The starting design is a 71-residue minibinder with three helices and a short strand, set against Chromobox protein like protein 1 from Cyphomyrmex costatus, whose sequence here may cover just one domain. Every structure and every verdict on binding is a prediction from a modelled interface, and none is measured.

Target sequence: MKDDNTIQGFKRELEADKILGSADDNGNLMYLMQWKGTDIVDMVPASEANVKCPQIVIRFYEKRITWKRVKIRP

Starting design: PDKEGEELLREAEELIKRGGENFPEEAKKIAEKLKKFLEEKGLEPVTDEPVSPENLLFAYYILLRRMLEEQ

Modelled complex:
């Protein structure tokens, strides 16, 4: 009940806009999330974003994932 | 048509839509299936972002989807 002075992430009840980057926090992957209607940016757990706004996560990786062809050596 | 690839794509999409408390564990399992399939096709994702077993699901999903769209 008295956690309201740390309102951040999905507790803001704002719509996610886009992920600006990601970081590994001691094995805990975090996203830097920007929220619609504001310039607010905060860190959210990837585990939460992956479930709550997977399309935002997909769009983030769409821009940052490429591929390479790998040949099998004889 | 790549029936195995299409089945894996649907499996990944269903997990992503469902989410749930078991998402991290299920994502790891499906990511391993996707990894094996894509390696057999000679494809590997490349990114500068840190990854986890759970998040590799999204990388492999995107790569598989692109591969299948190319027919």

The binder's strand runs alongside a target strand, with backbone hydrogen bonds joining binder Gly42, Glu44 and Val46 to target Val70, Lys68 and Thr66. A loop then passes target Ser22 and Leu29 and leads into the binder's third helix. There Asn55 hydrogen bonds to target Tyr31, Asn50 and Tyr61, while binder Phe58 and Ile62 rest against a helical stretch of the target. Each candidate is made from the best design so far, and its changes are kept only if it improves on that design.

What happens with lysine in place of Val46, on the binder's strand? Computed binding stays about level. Valine's side-chain contact with target Lys68 goes, as does the hydrogen bond from binder Asn55 to target Tyr61. The backbone pairing with target Thr66 survives, and may be what matters at this position.

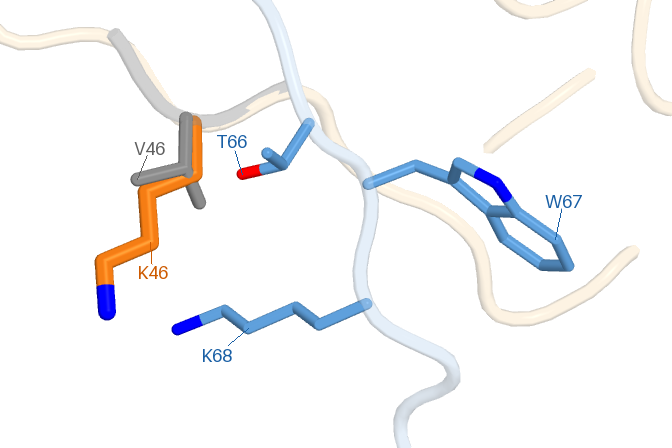
Lysine (orange) in place of binder Val46 (gray), with target Thr66, Trp67 and Lys68 (blue). Each close-up shows one of several predicted models, with close polar atoms joined by dashes; the description keeps to bonds found in a majority of the models.

How does tryptophan in place of Thr47 fare in the binder's loop? The candidate is about as likely to bind, by the model. The ring gives up a hydrogen bond to the backbone of target Arg64, but touches target Tyr61 as well as Ile65. Binder Asn55 also loses its bonds to target Tyr31 and Asn50, so gains and losses may cancel.

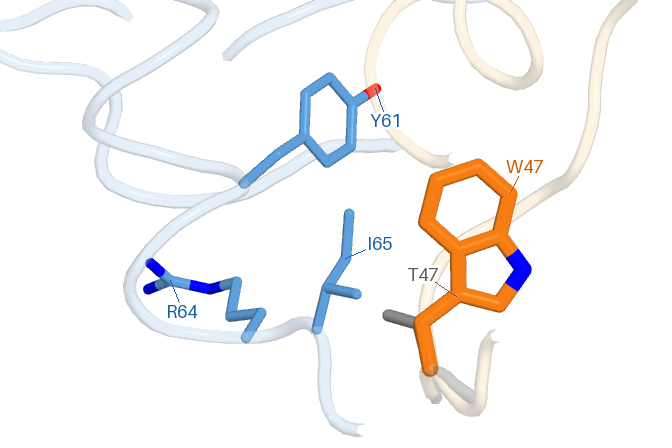
Tryptophan in place of binder Thr47, with target Tyr61, Arg64 and Ile65.

What about alanine in place of Phe58, on the binder's third helix? This is expected to be a far weaker binder. Phenylalanine lies against target Asn50, Val57, Ile58 and Tyr61, and without it the model cannot place the binder reliably. A methyl group is presumably too small to cover this largely hydrophobic patch.

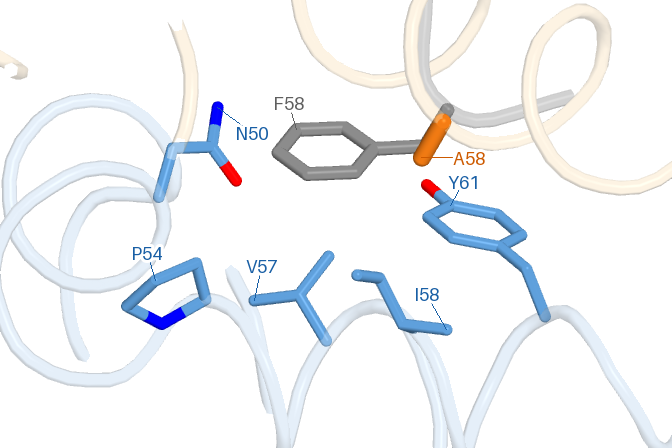
Alanine in place of binder Phe58, laid onto the earlier design's pose, with target Asn50, Pro54, Val57, Ile58 and Tyr61.

One turn earlier, what does leucine in place of Asn55 do? Computed binding goes down sharply. Leucine is similar in size and touches target Tyr61, but it loses target Leu29 and cannot make asparagine's hydrogen bonds. Binder Glu54 also loses its bond to target Asn50. This site appears to need a polar group.

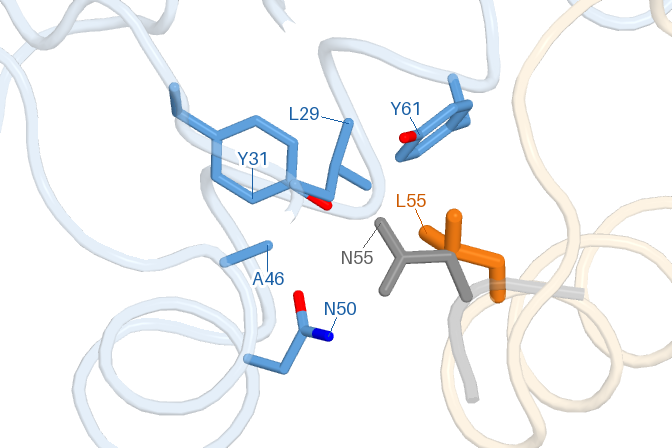
Leucine in place of binder Asn55, with target Leu29, Tyr31, Asn50 and Tyr61.

What if the binder takes valine in place of Ile16, on its first helix, and tryptophan in place of Phe58? The pair is predicted to destabilize the complex. Valine keeps target Pro54 and adds Ile58, while tryptophan adds target Pro54 and a hydrogen bond to Asn50. However, binder Glu54 and Asn55 lose their bonds to that asparagine, and Asn55 its bond to target Tyr31. The larger ring may disturb its polar neighbours, though neither change is tested alone.

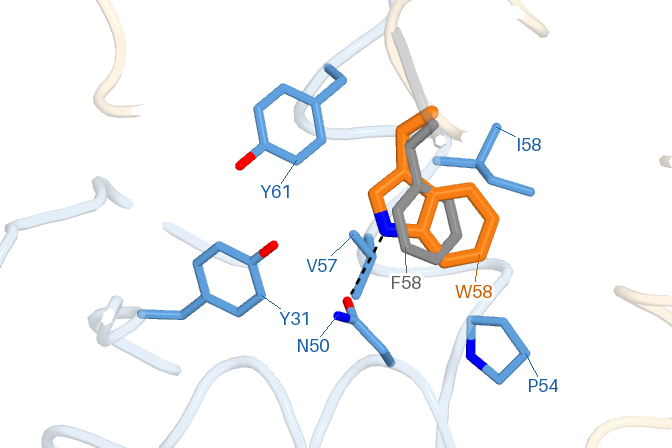
Tryptophan in place of binder Phe58, with target Tyr31, Asn50, Pro54, Val57, Ile58 and Tyr61.

Back in the binder's loop, what comes of isoleucine in place of Thr47? Predicted binding hardly moves. Contact with target Ile65 remains and the hydrogen bond to the backbone of target Arg64 disappears. As with tryptophan, that bond looks dispensable.

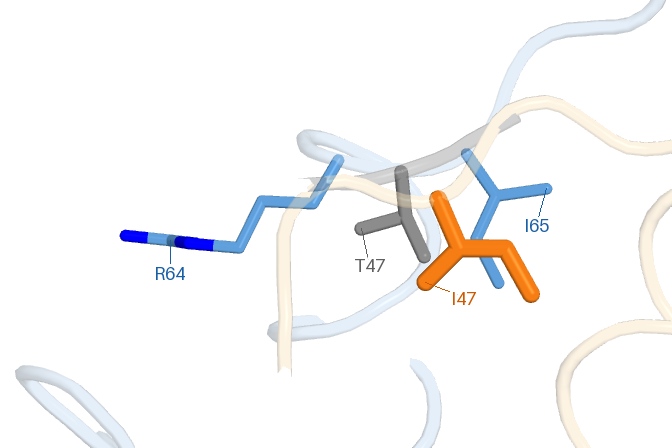
Isoleucine in place of binder Thr47, with target Arg64 and Ile65.

What is the effect of arginine in place of Lys29, on the binder's second helix? The complex is predicted to be about as stable as before. Neither side chain keeps up a contact with the target, and the positive charge is preserved.

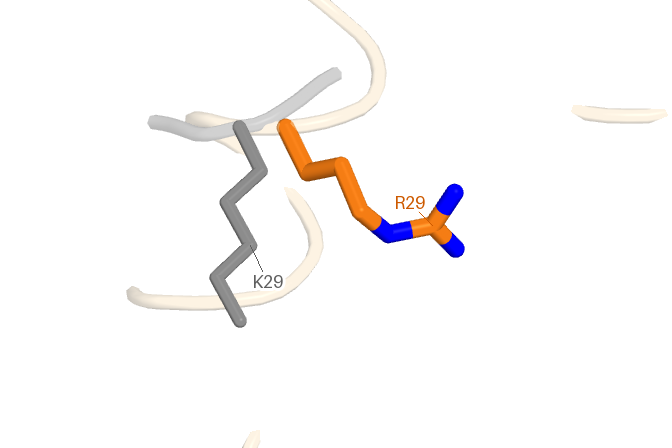
Arginine in place of binder Lys29, with no target residue near enough to draw.

How does the binder respond to leucine in place of both Glu49 in the loop and Ala59 on the third helix? Computed binding is essentially unchanged. Leu49 forfeits a hydrogen bond to target Ser22 and a salt bridge to Arg64, but still lies against target Phe60 and Arg64 and adds Tyr61. Binder Leu59 reaches target Tyr61 as well as Ile65. New hydrophobic contact may offset the polar losses.

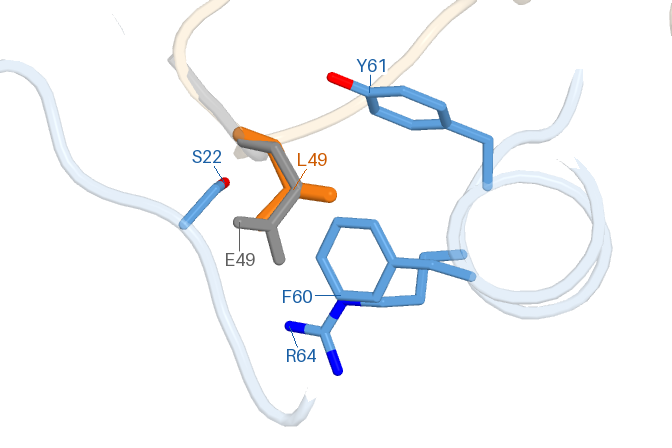
Leucine in place of binder Glu49, with target Ser22, Phe60, Tyr61 and Arg64.

What about isoleucine in place of Leu43, on the binder's strand, with valine in place of Leu63, on its third helix? This is expected to be a stronger binder, and it becomes the best design so far. Ile43 keeps target Arg69 and adds Trp67, which binder position 63 touches both before and after. A better fit around that ring may outweigh the lost bond from binder Asn55 to target Asn50, but the credit belongs to the pair.

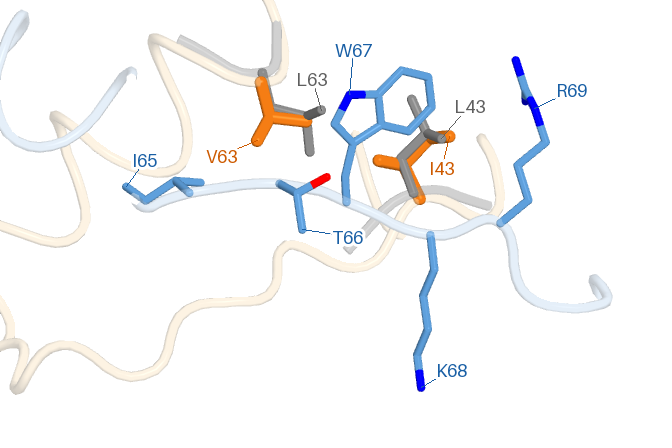
Isoleucine in place of binder Leu43 and valine in place of Leu63, with target Ile65 through Arg69.

On the binder's first helix, what does glutamate in place of Lys17 do? By the model, binding is about as likely as before. The charge reverses, but neither residue has a lasting contact with the target.

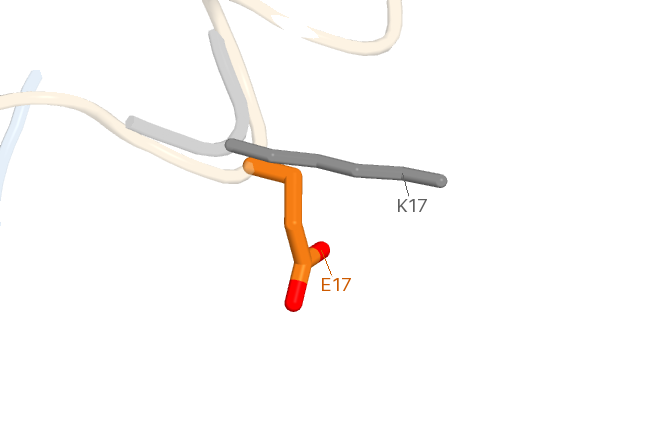
Glutamate in place of binder Lys17, with no target residue near enough to draw.

What if the binder has aspartate in place of both Glu44 and Asn55? The changes are predicted to destabilize the complex severely. Asp44 keeps its backbone bond but no longer lies against target Lys68 and Val70. Binder Asp55 bonds to target Tyr31 and Asn50 instead of Tyr61. Enclosing a charge in the interface may be costly despite those bonds, although the shortened strand residue could share the blame.

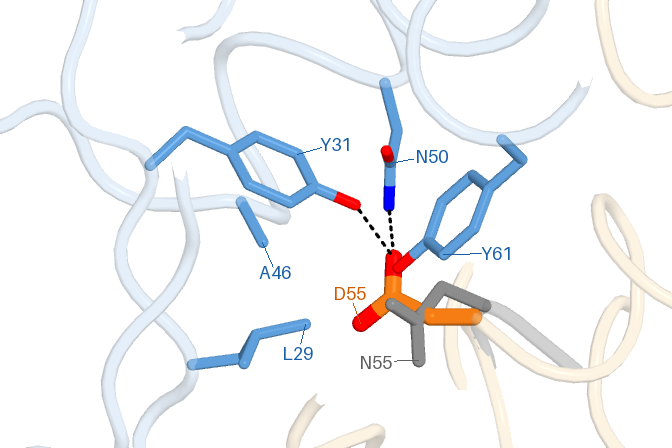
Aspartate in place of binder Asn55, with target Leu29, Tyr31, Asn50 and Tyr61.

How does the binder's strand take histidine in place of Val46? Computed binding holds roughly steady. Valine's side-chain contacts with target Thr66 and Lys68 vanish while the backbone bond to Thr66 stays. As with lysine, the strand pairing seems to count for more than the side chain.

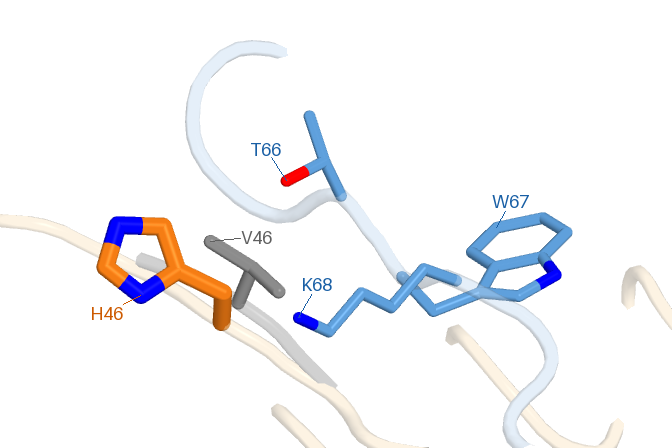
Histidine in place of binder Val46, with target Thr66, Trp67 and Lys68.

What comes of tryptophan in place of Pro50, in the binder's loop? The candidate is less likely to bind, by the model. Proline rests on target Ser22, Ala23 and Leu29, whereas tryptophan touches Ala23 and Asp24 and makes a backbone hydrogen bond to Ser22. Binder Asn55 also switches its bond from target Tyr61 to Asn50. Proline's rigid ring may help to shape this loop.

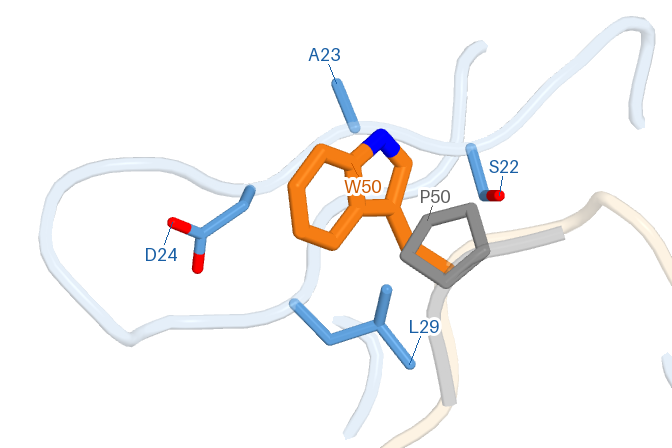
Tryptophan in place of binder Pro50, with target Ser22, Ala23, Asp24 and Leu29.

What happens with isoleucine in place of Ala59, on the binder's third helix? Computed binding goes up, making this the best design so far. Alanine touches only target Ile65, while isoleucine also reaches target Tyr61, and binder Glu49 and Asn55 settle against the same ring. The larger hydrophobic group probably fills spare room, though binder Thr47 loses touch with target Ile65.

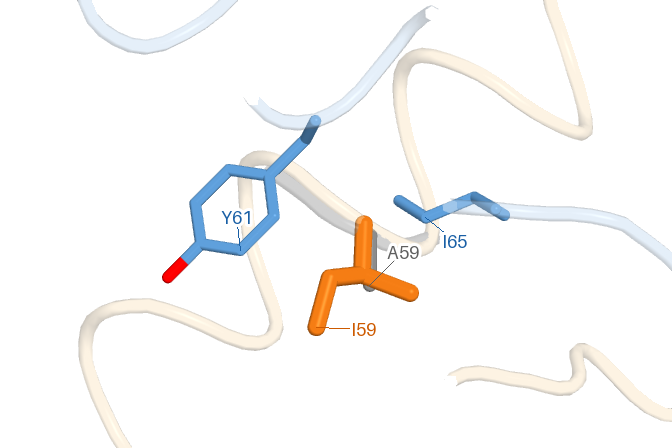
Isoleucine in place of binder Ala59, with target Tyr61 and Ile65.

What about histidine in place of Glu40, on the binder's second helix, together with valine in place of Asn55? A much weaker binder is expected. Position 40 loses only a glancing contact with target Ile72. Valine still touches target Tyr61 but loses the hydrogen bond to it and the contact with target Leu29, and the binder's strand sheds side-chain contacts too. The earlier leucine result points toward position 55, though this pair cannot prove it.

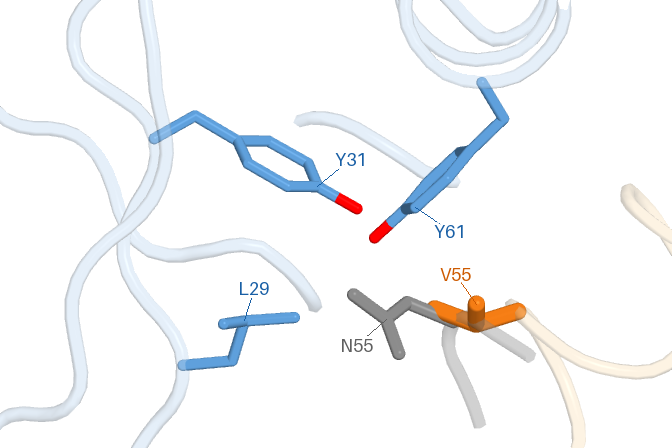
Valine in place of binder Asn55, with target Leu29, Tyr31 and Tyr61.

Also on the binder's second helix, what does glutamate in place of Lys41 do? Predicted stability stays much the same. Lysine only grazes target Arg69 and Ile72, and glutamate grazes just Ile72, forming no salt bridge with the arginine. Contacts shift elsewhere, with binder Phe58 and Ile59 leaving target Tyr61, to no net effect.

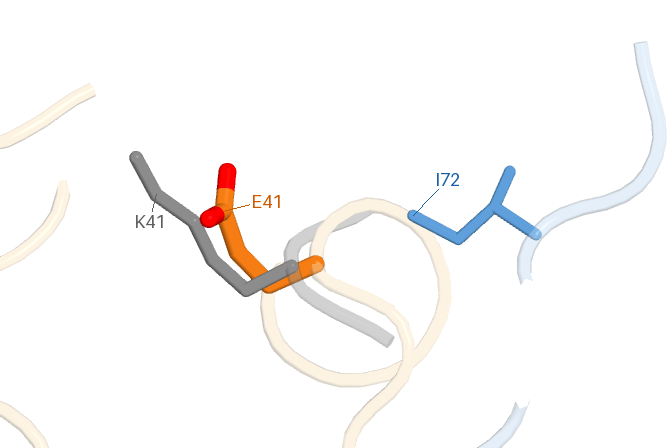
Glutamate in place of binder Lys41, with target Ile72.

How does glycine in place of Glu49 fare in the binder's loop? Computed binding goes down. The hydrogen bond to target Ser22, the salt bridge to Arg64 and the contacts with Phe60 and Tyr61 all disappear. Since leucine is tolerated here, albeit alongside another change, covering this surface may matter more than charge. Glycine may also loosen the loop.

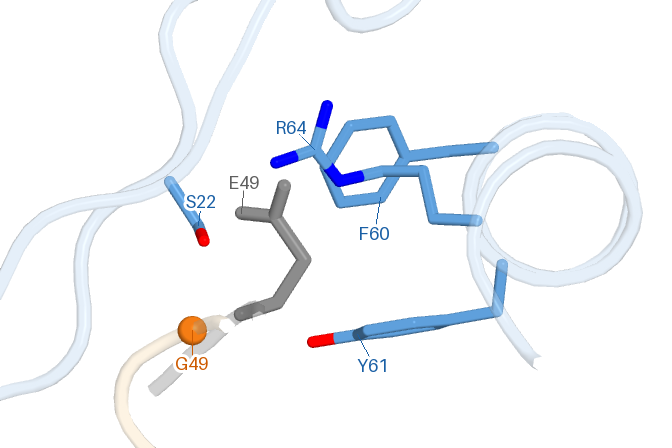
Glycine in place of binder Glu49, with target Ser22, Phe60, Tyr61 and Arg64.

What is the effect of glutamine in place of the binder's Ile59? It is predicted to destabilize the complex. Glutamine keeps target Ile65 but loses Tyr61, and its amide gains no hydrogen bond to the target. A polar group probably suits this hydrophobic spot poorly.

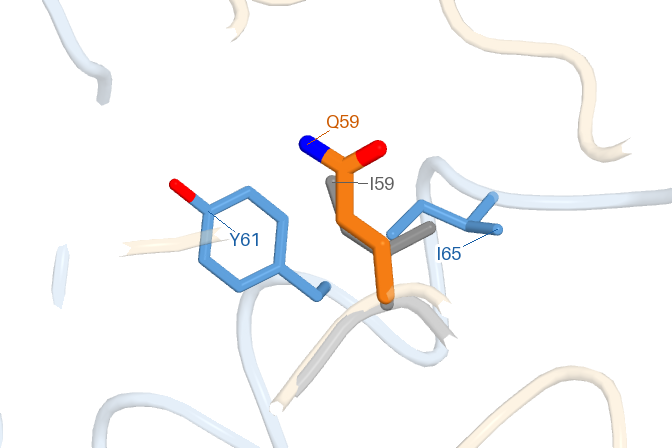
Glutamine in place of binder Ile59, with target Tyr61 and Ile65.

What if the binder's loop carries phenylalanine in place of Ser52? The candidate is more likely to bind, by the model, and the change is kept. Serine only brushes target Leu29, whereas the ring lies across target Asp24, Gly27 and Leu29. Binder Pro50 loses its target contacts, so phenylalanine seems to take over as an anchor for the loop.

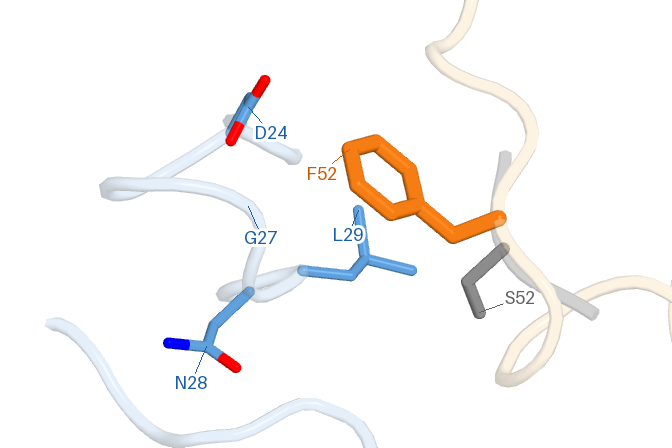
Phenylalanine in place of binder Ser52, with target Asp24, Gly27, Asn28 and Leu29.

That candidate is the best overall and is expected to be a far stronger binder than the starting design, with a confidently modelled interface. It carries isoleucine in place of Leu43, phenylalanine in place of Ser52, isoleucine in place of Ala59 and valine in place of Leu63.

Final design: PDKEGEELLREAEELIKRGGENFPEEAKKIAEKLKKFLEEKGIEPVTDEPVFPENLLFIYYIVLRRMLEEQ

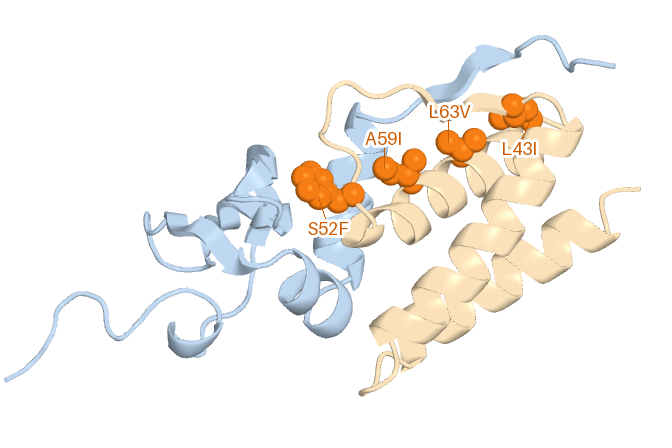
The whole final complex, with the target pale blue, the binder pale orange and the side chains that differ from the start as orange spheres.

So what does this target want from a binder? The predictions favor a hydrophobic face on the third helix, with Phe58 over target Pro54, Val57 and Ile58, and isoleucine at binder position 59 against target Ile65. Beside that face they favor the neutral, polar Asn55, bonded to target Tyr61. Binder Ile62, Arg65 and Arg66 extend the interface around target Glu62, though no candidate tests them.

Along the strand, the predictions favor backbone pairing with target Thr66, Lys68 and Val70, and binder Ile43 together with the helix's Val63 against target Trp67. In the loop, they favor an aromatic ring at position 52 over target Leu29, and a side chain at 49 long enough to cover target Phe60 and Arg64. Binder positions 17, 29, 41, 46 and 47 tolerate the changes tried without gaining from them. The predictions argue against shrinking Phe58, replacing Asn55, or putting glycine at 49, tryptophan at 50 or glutamine at 59, and, less certainly, against tryptophan at 58.